# Antibody variants against a Bacteroidota nucleotidyltransferase

The surface covered by this antibody Fv was a largely helical face of a Bacteroidota nucleotidyltransferase, where aromatic side chains lay among charged and polar ones.

Target sequence: MSYIDSHIDSINALCIKYNVNSLHVFGSAVTDRFNEDSDIDFLVVFESPVKYDYFNNYFDFKYALEDLLKRNIDLVEMKSIRNKYFLNEVNATKRKIYGN

Starting Fv: VH: EVQLVQSGAEVKKPGASVKVSCKASGYTFTNQFIHWVRQAPGQGLEWIGGIHTGIGETFYRRKFQGRVTMTADTSTSTVYMELSSLRSEDTAVYYCAREGSGSGLAFAYWGQGTLVTVSS VL: DVQVTQSPSSLSASVGDRVTITCRSSQSLEGFPGRNMLSWYLHKPGKAPQLLIYEISKRASGVPDRFSGSGSGTDFTLTISSLQPEDFATYYCQQTYYSPITFGQGTKVEIK

Structure prediction before any mutation:
Amino acid sequence: MSYIDSHIDSINALCIKYNVNSLHVFGSAVTDRFNEDSDIDFLVVFESPVKYDYFNNYFDFKYALEDLLKRNIDLVEMKSIRNKYFLNEVNATKRKIYGN
Amino acid sequence: EVQLVQSGAEVKKPGASVKVSCKASGYTFTNQFIHWVRQAPGQGLEWIGGIHTGIGETFYRRKFQGRVTMTADTSTSTVYMELSSLRSEDTAVYYCAREGSGSGLAFAYWGQGTLVTVSS
Amino acid sequence: DVQVTQSPSSLSASVGDRVTITCRSSQSLEGFPGRNMLSWYLHKPGKAPQLLIYEISKRASGVPDRFSGSGSGTDFTLTISSLQPEDFATYYCQQTYYSPITFGQGTKVEIK
């Protein structure tokens, strides 16, 4: 968490640039097992893609986060979650980074 | 292990449609994009487009816009690509592909390919 | 559309040779914030393409260290330091920074 917090202003700037409605971190990044080799899991909700190309927006955001945070990012769309046990785990561990 | 298994070869007449399937396993199906790439005889690789399988958002290369439709069935972990108004120039091997984790959208995983032949 | 152009279109080489293939992008792949999305594939007839190199110089899992990539901006190179019998194939570069995703036209490496 402190690593992510140290980049919070940059993450928020990327969220604005790439049409993010809300962003949460979850999984190992919210535990004391997080280290320099850990992937970071983000739960994302994008604004409606009426005014932007969804493909470019999704991947440009993902790879901008990877460049900023120097590790692999697993970018999970909230609306894509189908497994209720995974959803329960995400809801139990998530921490808000951006949005309401 | 990630696997992409495609449907078998198809022979079609000009003006028909073809629907190729790509069944995925070994990862969370709804959290990835599936892309389609083709290779016509004697030609290089050509990207067609892709789909986010969890939310259904599609993106197509302009030259295929209006002729291609990609869909996903999350209950069977299968993506479909349908190409309509077929011409002889659409004769190709069609591949589905998925990016590798942290690969810069490089395609680390490929289906075995589906030959679609369009002939009179 | 961003074009990536390979050179040469084909080459003949012997086992043990050093082989160099170049890829030139019509636009810089060092876009702001400086991300390079250039990869290389090996393709043999009847088989799916195989990822060799991603992000210019990173080898994919299981790829031998005789394969290396380099370059920046618009100019990129795949090098095979000592060609092996299984390396006779067609090679493609790919850019994924700009939409649409584009591949080079291919370089066929043939036995001399």
């Amino acid at each position: 968490m402190s690593y992510i917090d140290s980049h919070i202003d940059s993450i928020n700037a990327l969220c604005i640039k790439y049409n993010v409605n809300s962003l949460h971190v979850f999984g190992s990044a919210v535990t004391d097992r997080f280290n320099e080799d850990s992937d970071i899991d983000f739960l994302v909700v994008f604004e409606s893609p009426v005014k932007y190309d969804y493909f470019n927006n999704y991947f440009d955001f993902k790879y901008a986060l990877e460049d900023l945070l120097k590790r692999n990012i697993d970018l999970v769309e909230m609306k894509s979650i189908r497994n209720k046990y995974f959803l329960n785990e995400v809801n139990a561990t998530k921490r808000k980074i951006y949005g309401n | 292990e990630v696997q992409l298994v495609q449907s078998g070869a198809e022979v079609k007449k000009p003006g028909a449609s073809v629907k190729v399937s790509c069944k995925a396993s070994g990862y969370t199906f709804t959290n990835q994009f599936i892309h389609w790439v083709r290779q016509a005889p004697g030609q290089g690789l050509e990207w067609i487009g892709g789909i986010h399988t969890g939310i259904g958002e599609t993106f197509y290369r302009r030259k295929f816009q209006g002729r291609v439709t990609m869909t996903a069935d999350t209950s069977t972990s299968t993506v479909y690509m349908e190409l309509s108004s077929l011409r002889s120039e659409d004769t190709a091997v069609y591949y589905c592909a998925r990016e590798g984790s942290g690969s810069g959208l490089a395609f680390a995983y490929w289906g075995q390919g589906t030959l679609v032949t369009v002939s009179s | 559309d961003v074009q990536v152009t390979q050179s040469p279109s084909s080459l003949s080489a012997s086992v043990g040779d050093r082989v160099t293939i170049t890829c030139r992008s019509s636009q810089s792949l060092e876009g702001f914030p400086g991300r390079n999305m250039l990869s290389w594939y090996l393709h043999k007839p009847g088989k799916a393409p195989q990822l060799l190199i991603y992000e210019i110089s990173k080898r994919a899992s299981g790829v031998p260290d005789r394969f290396s990539g380099s370059g920046s901006g618009t100019d990129f190179t795949l090098t095979i330091s000592s060609l092996q019998p299984e390396d006779f194939a067609t090679y493609y570069c790919q850019q994924t920074y700009y939409s649409p995703i584009t591949f080079g036209q291919g370089t066929k490496v043939e036995i001399k």

All structures and binding effects described here were inferred by computation, not observed in experiments. Binder residues are marked HC (heavy chain) or LC (light chain) and numbered sequentially along each chain; unmarked residues belong to the target. Each mutant was built on and compared with the baseline, the best design up to that point.

## 1. HC S101N

HC S101N was computed to be unfavorable. HC Ser101, in CDR-H3, had only grazed the target's loop residue Asn72. The mutant could not be placed reliably, and so faint an original contact did not explain why.

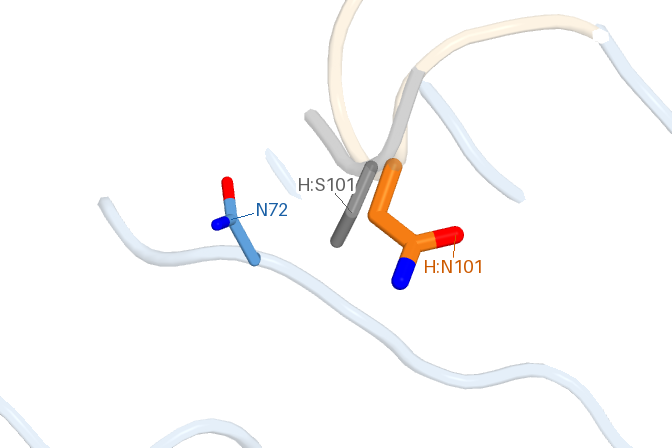
HC S101N overlaid on the baseline pose near Asn72, with the old side chain gray, the new one orange and target residues blue. These views use one predicted model apiece and draw its polar contacts as dashes; only those that persist from model to model count as bonds in the text.

## 2. HC E99W

With HC E99W, the modelled interface deteriorated sharply. HC Glu99 in CDR-H3 had formed a salt bridge with Lys62 and a hydrogen bond to Tyr63. Tryptophan gave no dependable pose, perhaps because a bulky, neutral ring fitted this polar site poorly.

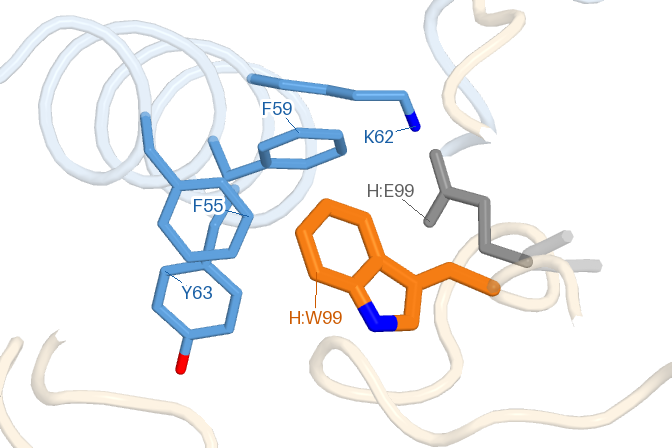
HC E99W beside target Phe55, Phe59, Lys62 and Tyr63.

## 3. HC F33K/LC S99D

The pair HC F33K/LC S99D was computed to be strongly unfavorable. HC Phe33 in CDR-H1 had nestled against Tyr54, Phe55, Tyr58 and Phe59, while LC Ser99 merely brushed Phe55 and Asn56. No reliable complex emerged. Burying lysine among aromatic rings was a plausible cost, although the two edits were not separated.

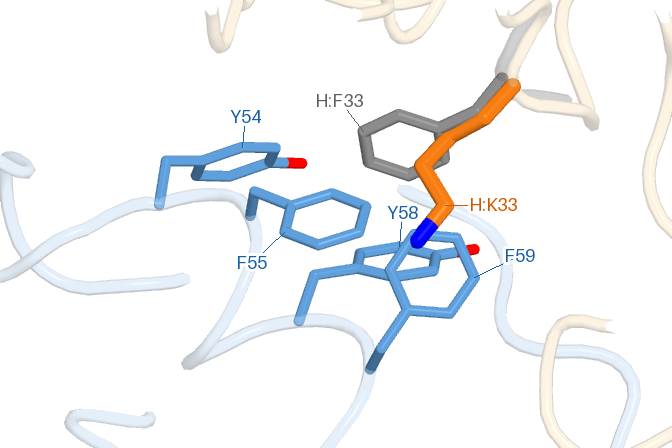
HC F33K overlaid on the baseline pose among target Tyr54, Phe55, Tyr58 and Phe59.

## 4. LC I101L

The modelled interface improved with LC I101L, which entered the baseline. Both isomers rested against Phe55 from CDR-L3, so moving the branch point may have eased the fit. Elsewhere, HC Thr30 gained contact with Arg82 and HC Glu99 lost its salt bridge to Lys62, leaving the source of the gain uncertain.

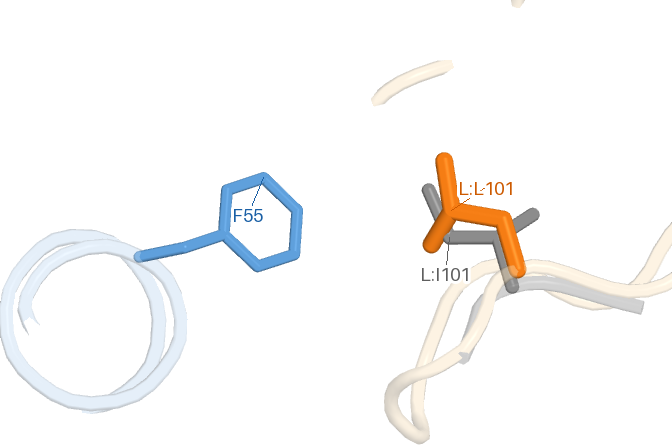
LC I101L beside target Phe55.

## 5. HC H52M

HC H52M was computed to be unfavorable. HC His52 in CDR-H2 had lain against Tyr54. Methionine kept that contact and reached Glu77, whose backbone also gained a hydrogen bond from HC Asn31. These additions did not explain the decline; possibly a flat ring suited the site better than a flexible chain.

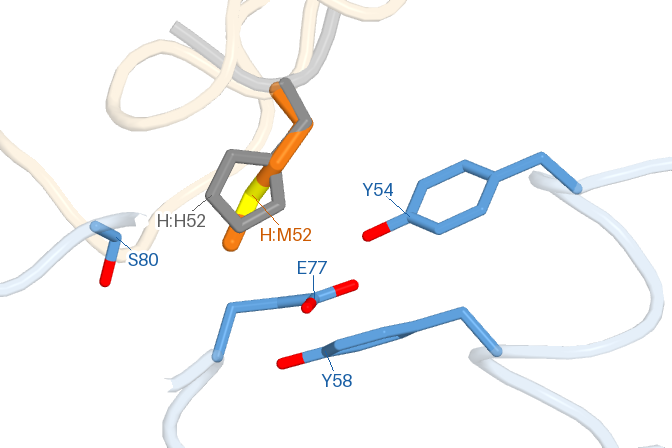
HC H52M with target Tyr54, Tyr58, Glu77 and Ser80.

## 6. HC G54W/LC F32L

Combining HC G54W/LC F32L made the modelled interface deteriorate greatly. The backbone of HC Gly54 had hydrogen-bonded to Arg82, and LC Phe32 in CDR-L1 had covered Tyr63, Ala64 and Asp67. The mutant's placement was uncertain, and either the added bulk or the lost ring could have been responsible.

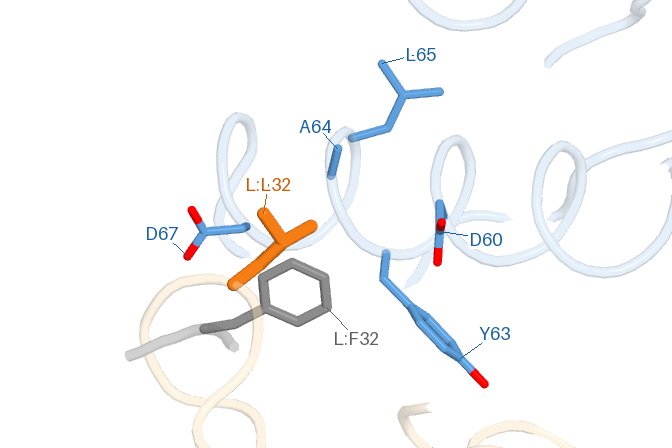
LC F32L overlaid on the baseline pose near target Tyr63, Ala64 and Asp67.

## 7. LC F32Y

Although it added only a hydroxyl, LC F32Y was computed to be highly unfavorable. The ring retained Ala64 but exchanged Tyr63 and Asp67 for Tyr18. This shift suggested that the original arrangement could not readily accommodate a longer ring with a polar tip.

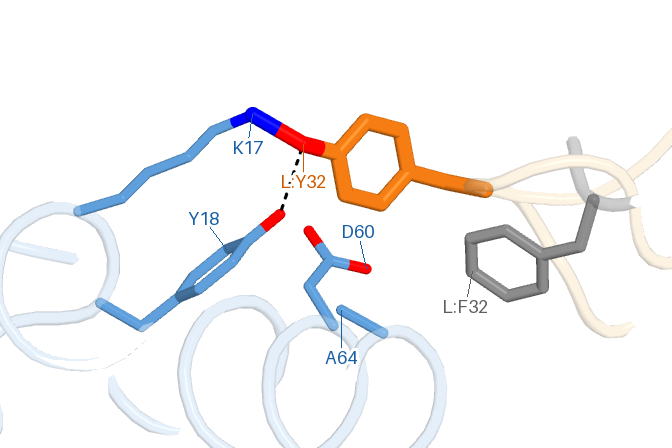
LC F32Y near target Lys17, Tyr18, Asp60 and Ala64, with the baseline overlaid on the new pose.

## 8. LC G31L

LC G31L was computed to be favorable and was carried forward. Glycine had made no consistent contact, whereas leucine reached Tyr63, probably giving its ring useful nonpolar cover. LC Tyr97 also met Tyr63, and the backbone of LC Thr96 hydrogen-bonded to it. Meanwhile, LC Phe32 traded Ala64 for Glu66, and LC Leu101 left Phe55.

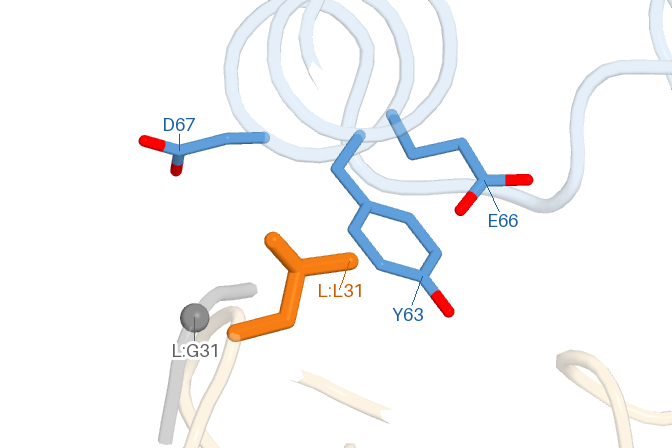
LC G31L near target Tyr63, Glu66 and Asp67, with the earlier binder overlaid on the new pose.

## 9. HC G54Q/LC S99D

The modelled interface deteriorated severely with HC G54Q/LC S99D. In the baseline, the HC Gly54 backbone had hydrogen-bonded to Arg82, and LC Ser99 to Asn56. The mutant yielded no trustworthy pose, and this comparison could not apportion the loss between the edits.

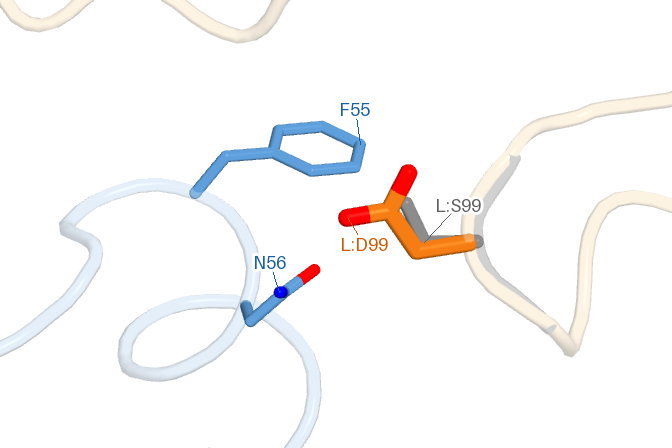
LC S99D overlaid on the baseline pose beside target Phe55 and Asn56.

## 10. LC M37W

LC M37W was computed to be very unfavorable. Tryptophan touched Tyr63 as methionine had, but LC Leu31 lost that ring, suggesting crowding. HC Trp47 also parted from Phe55, and HC Asn31 lost a hydrogen bond to Ser80. New contacts from HC Asn31 to Val76 and LC Leu101 to Phe55 apparently did not compensate.

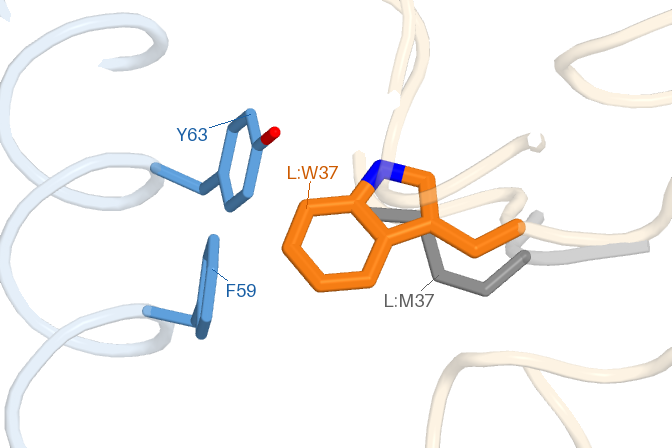
LC M37W near target Phe59 and Tyr63, with the baseline overlaid on the new pose.

## 11. HC T30D/LC Y97F

HC T30D/LC Y97F left the modelled interface essentially unchanged in quality, and neither edit was kept. HC Asp30 stayed against Arg82 but lacked threonine's hydrogen bond to the Ser80 backbone. LC Phe97 preserved the contact with Tyr63. Either both hydroxyls mattered little, or opposing effects cancelled.

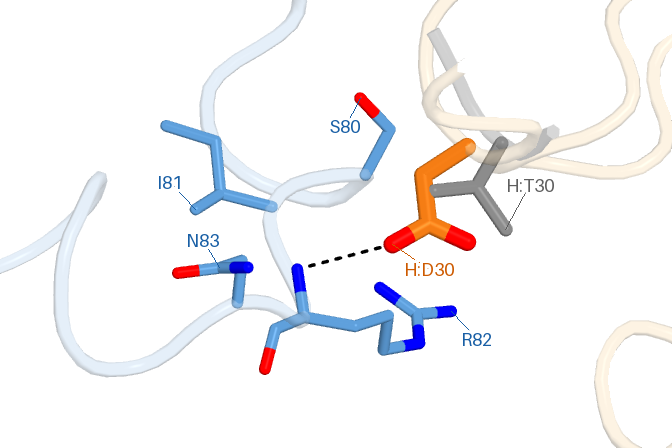
HC T30D beside target Ser80, Ile81, Arg82 and Asn83.

## 12. LC F32E

A large deterioration of the modelled interface followed LC F32E. The phenyl ring had lain across Glu66, Asp67 and Lys70, and its replacement gave no convincing pose. Glutamate probably sacrificed that packing while bringing negative charge close to the acidic pair.

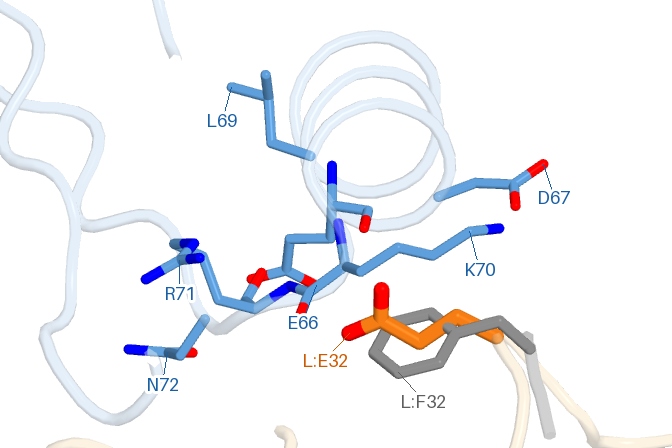
LC F32E overlaid on the baseline pose near target Glu66, Asp67 and Lys70.

## 13. LC F32L

On its own, LC F32L was computed to be unfavorable. Leucine held Asp67 but no longer reached Glu66 or Lys70. Together with the tyrosine and glutamate mutants, this suggested a preference for a broad, flat side chain without polar groups.

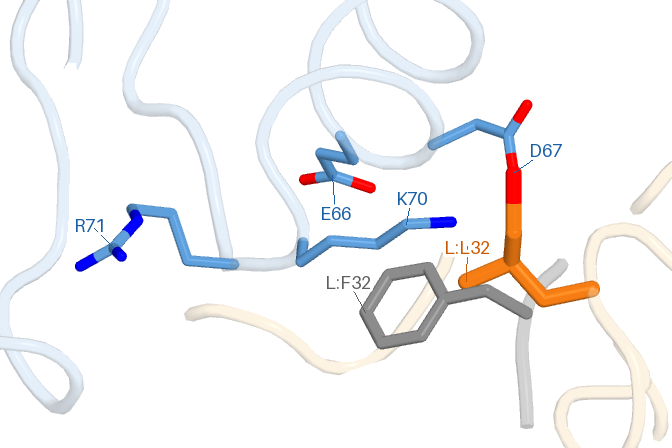
LC F32L with target Glu66, Asp67, Lys70 and Arg71.

## 14. HC F33M

HC F33M caused the modelled interface to deteriorate steeply. Without the ring that had joined Tyr54, Phe55, Tyr58 and Phe59, the Fv could not be positioned with confidence. Since methionine is also nonpolar, this cluster seemed to require aromatic shape as well as hydrophobicity.

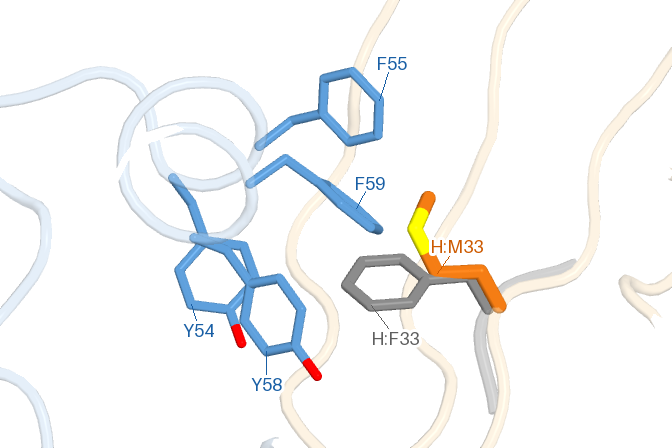
HC F33M overlaid on the baseline pose among target Tyr54, Phe55, Tyr58 and Phe59.

## 15. HC G54Q

The single edit HC G54Q was computed to be unfavorable. Glutamine leaned on Arg82 and hydrogen-bonded to it, replacing glycine's backbone bond. However, LC Ser99 lost its bond to Asn56, and LC Arg35 approached the similarly charged Lys62. Making room for a side chain may have disturbed the seating of the whole Fv.

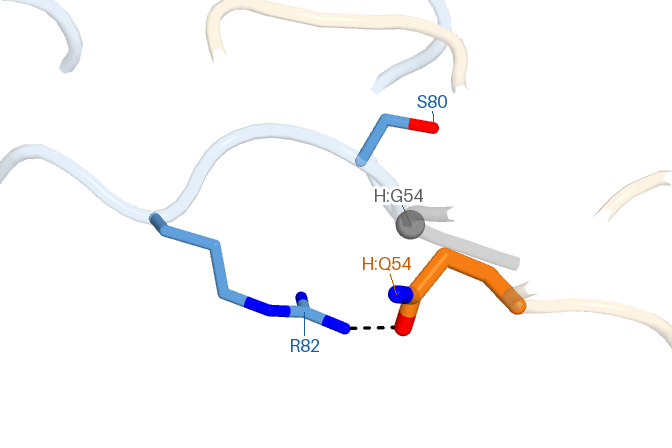
HC G54Q beside target Ser80 and Arg82.

## 16. HC I55T

The modelled interface deteriorated with HC I55T. Isoleucine had spanned Tyr54, Glu77 and Lys79, but the smaller, more polar threonine missed Tyr54. HC Asn31 also lost its hydrogen bond to Ser80. Reduced nonpolar reach was a likely cause.

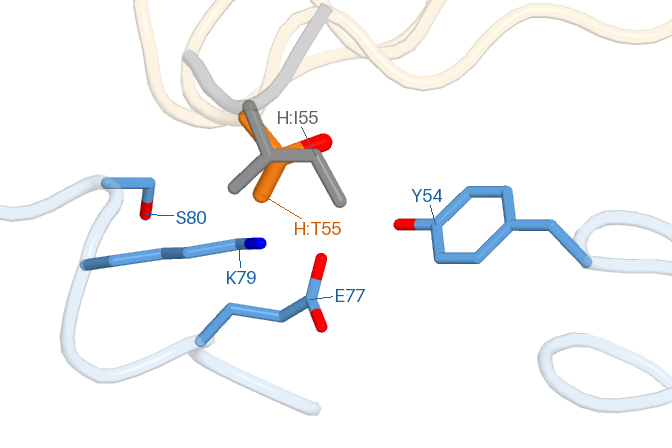
HC I55T with target Tyr54, Glu77, Lys79 and Ser80.

## 17. LC S99P

LC S99P was computed to be roughly neutral and was not retained. Proline exchanged serine's hydrogen bond to Asn56 for packing against Phe55 and Asn56. Among other shifts, HC Leu105 engaged Phe55 and Tyr63 as HC Trp47 and LC Thr96, respectively, released them. Gains and losses appeared to balance.

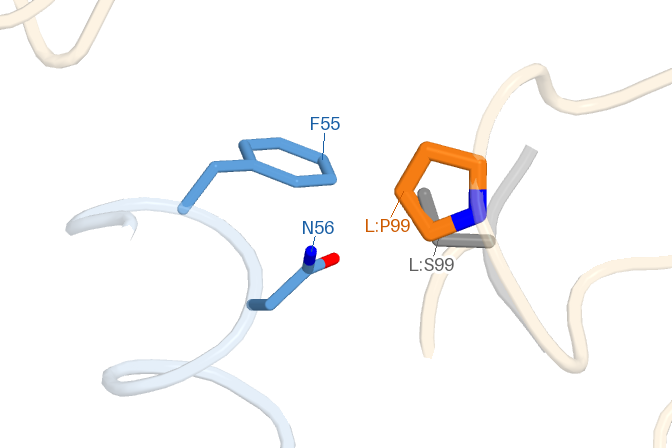
LC S99P beside target Phe55 and Asn56.

## 18. LC Y98R/S99A

With LC Y98R/S99A, the modelled interface improved, and both edits were kept. LC Tyr98 had lacked a stable partner, whereas arginine lay against Asn56 and formed a salt bridge with Asp60. LC Ala99 touched Phe55 and hydrogen-bonded to Asn56 through its backbone.

Nearby, HC Leu105 engaged Phe55 and Tyr63, LC Phe32 moved from Glu66 to Tyr63, and LC Thr96 and LC Tyr97 let go of Tyr63. Charge pairing and closer packing may both have helped, but neither edit was tested alone.

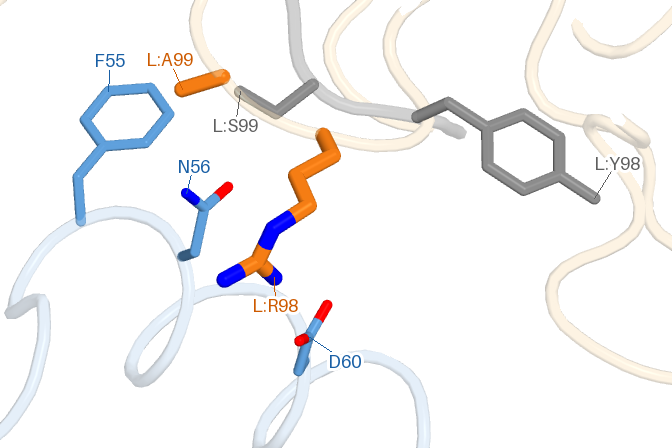
LC Y98R/S99A with target Phe55, Asn56 and Asp60.

## The resulting design and the target's preferences

Mutant 18, carrying LC G31L/Y98R/S99A/I101L and an unchanged HC, was the best overall. Its interface was confidently modelled and computed to be far more favorable than that of the start.

Final Fv: VH: EVQLVQSGAEVKKPGASVKVSCKASGYTFTNQFIHWVRQAPGQGLEWIGGIHTGIGETFYRRKFQGRVTMTADTSTSTVYMELSSLRSEDTAVYYCAREGSGSGLAFAYWGQGTLVTVSS VL: DVQVTQSPSSLSASVGDRVTITCRSSQSLELFPGRNMLSWYLHKPGKAPQLLIYEISKRASGVPDRFSGSGSGTDFTLTISSLQPEDFATYYCQQTYRAPLTFGQGTKVEIK

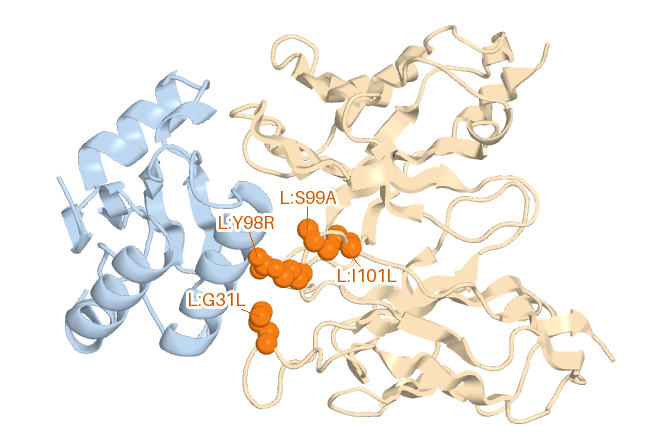
The final complex, with the target pale blue, the binder pale orange and side chains differing from the start as orange spheres.

The predictions favored an aromatic ring, HC Phe33, against the target's cluster of Tyr54, Phe55, Tyr58 and Phe59. Beside it, they preferred the ring of HC His52 and the nonpolar reach of HC Ile55 at Tyr54, with tiny HC Gly54 next to Arg82. Around Tyr63, they favored medium-sized nonpolar side chains, LC Leu31 and LC Met37, and the plain phenyl ring of LC Phe32. In CDR-L3, they favored LC Leu101 over isoleucine, along with the combination of positive LC Arg98 facing Asp60 and small LC Ala99 beside Phe55.

The same predictions argued against replacing HC Phe33 or LC Phe32, even conservatively, and against substituting tryptophan for HC Glu99 or LC Met37. Enlarging HC Gly54 or changing HC Ser101 to asparagine was also disfavored. LC Asp99 remained suspect, although it appeared only alongside other edits.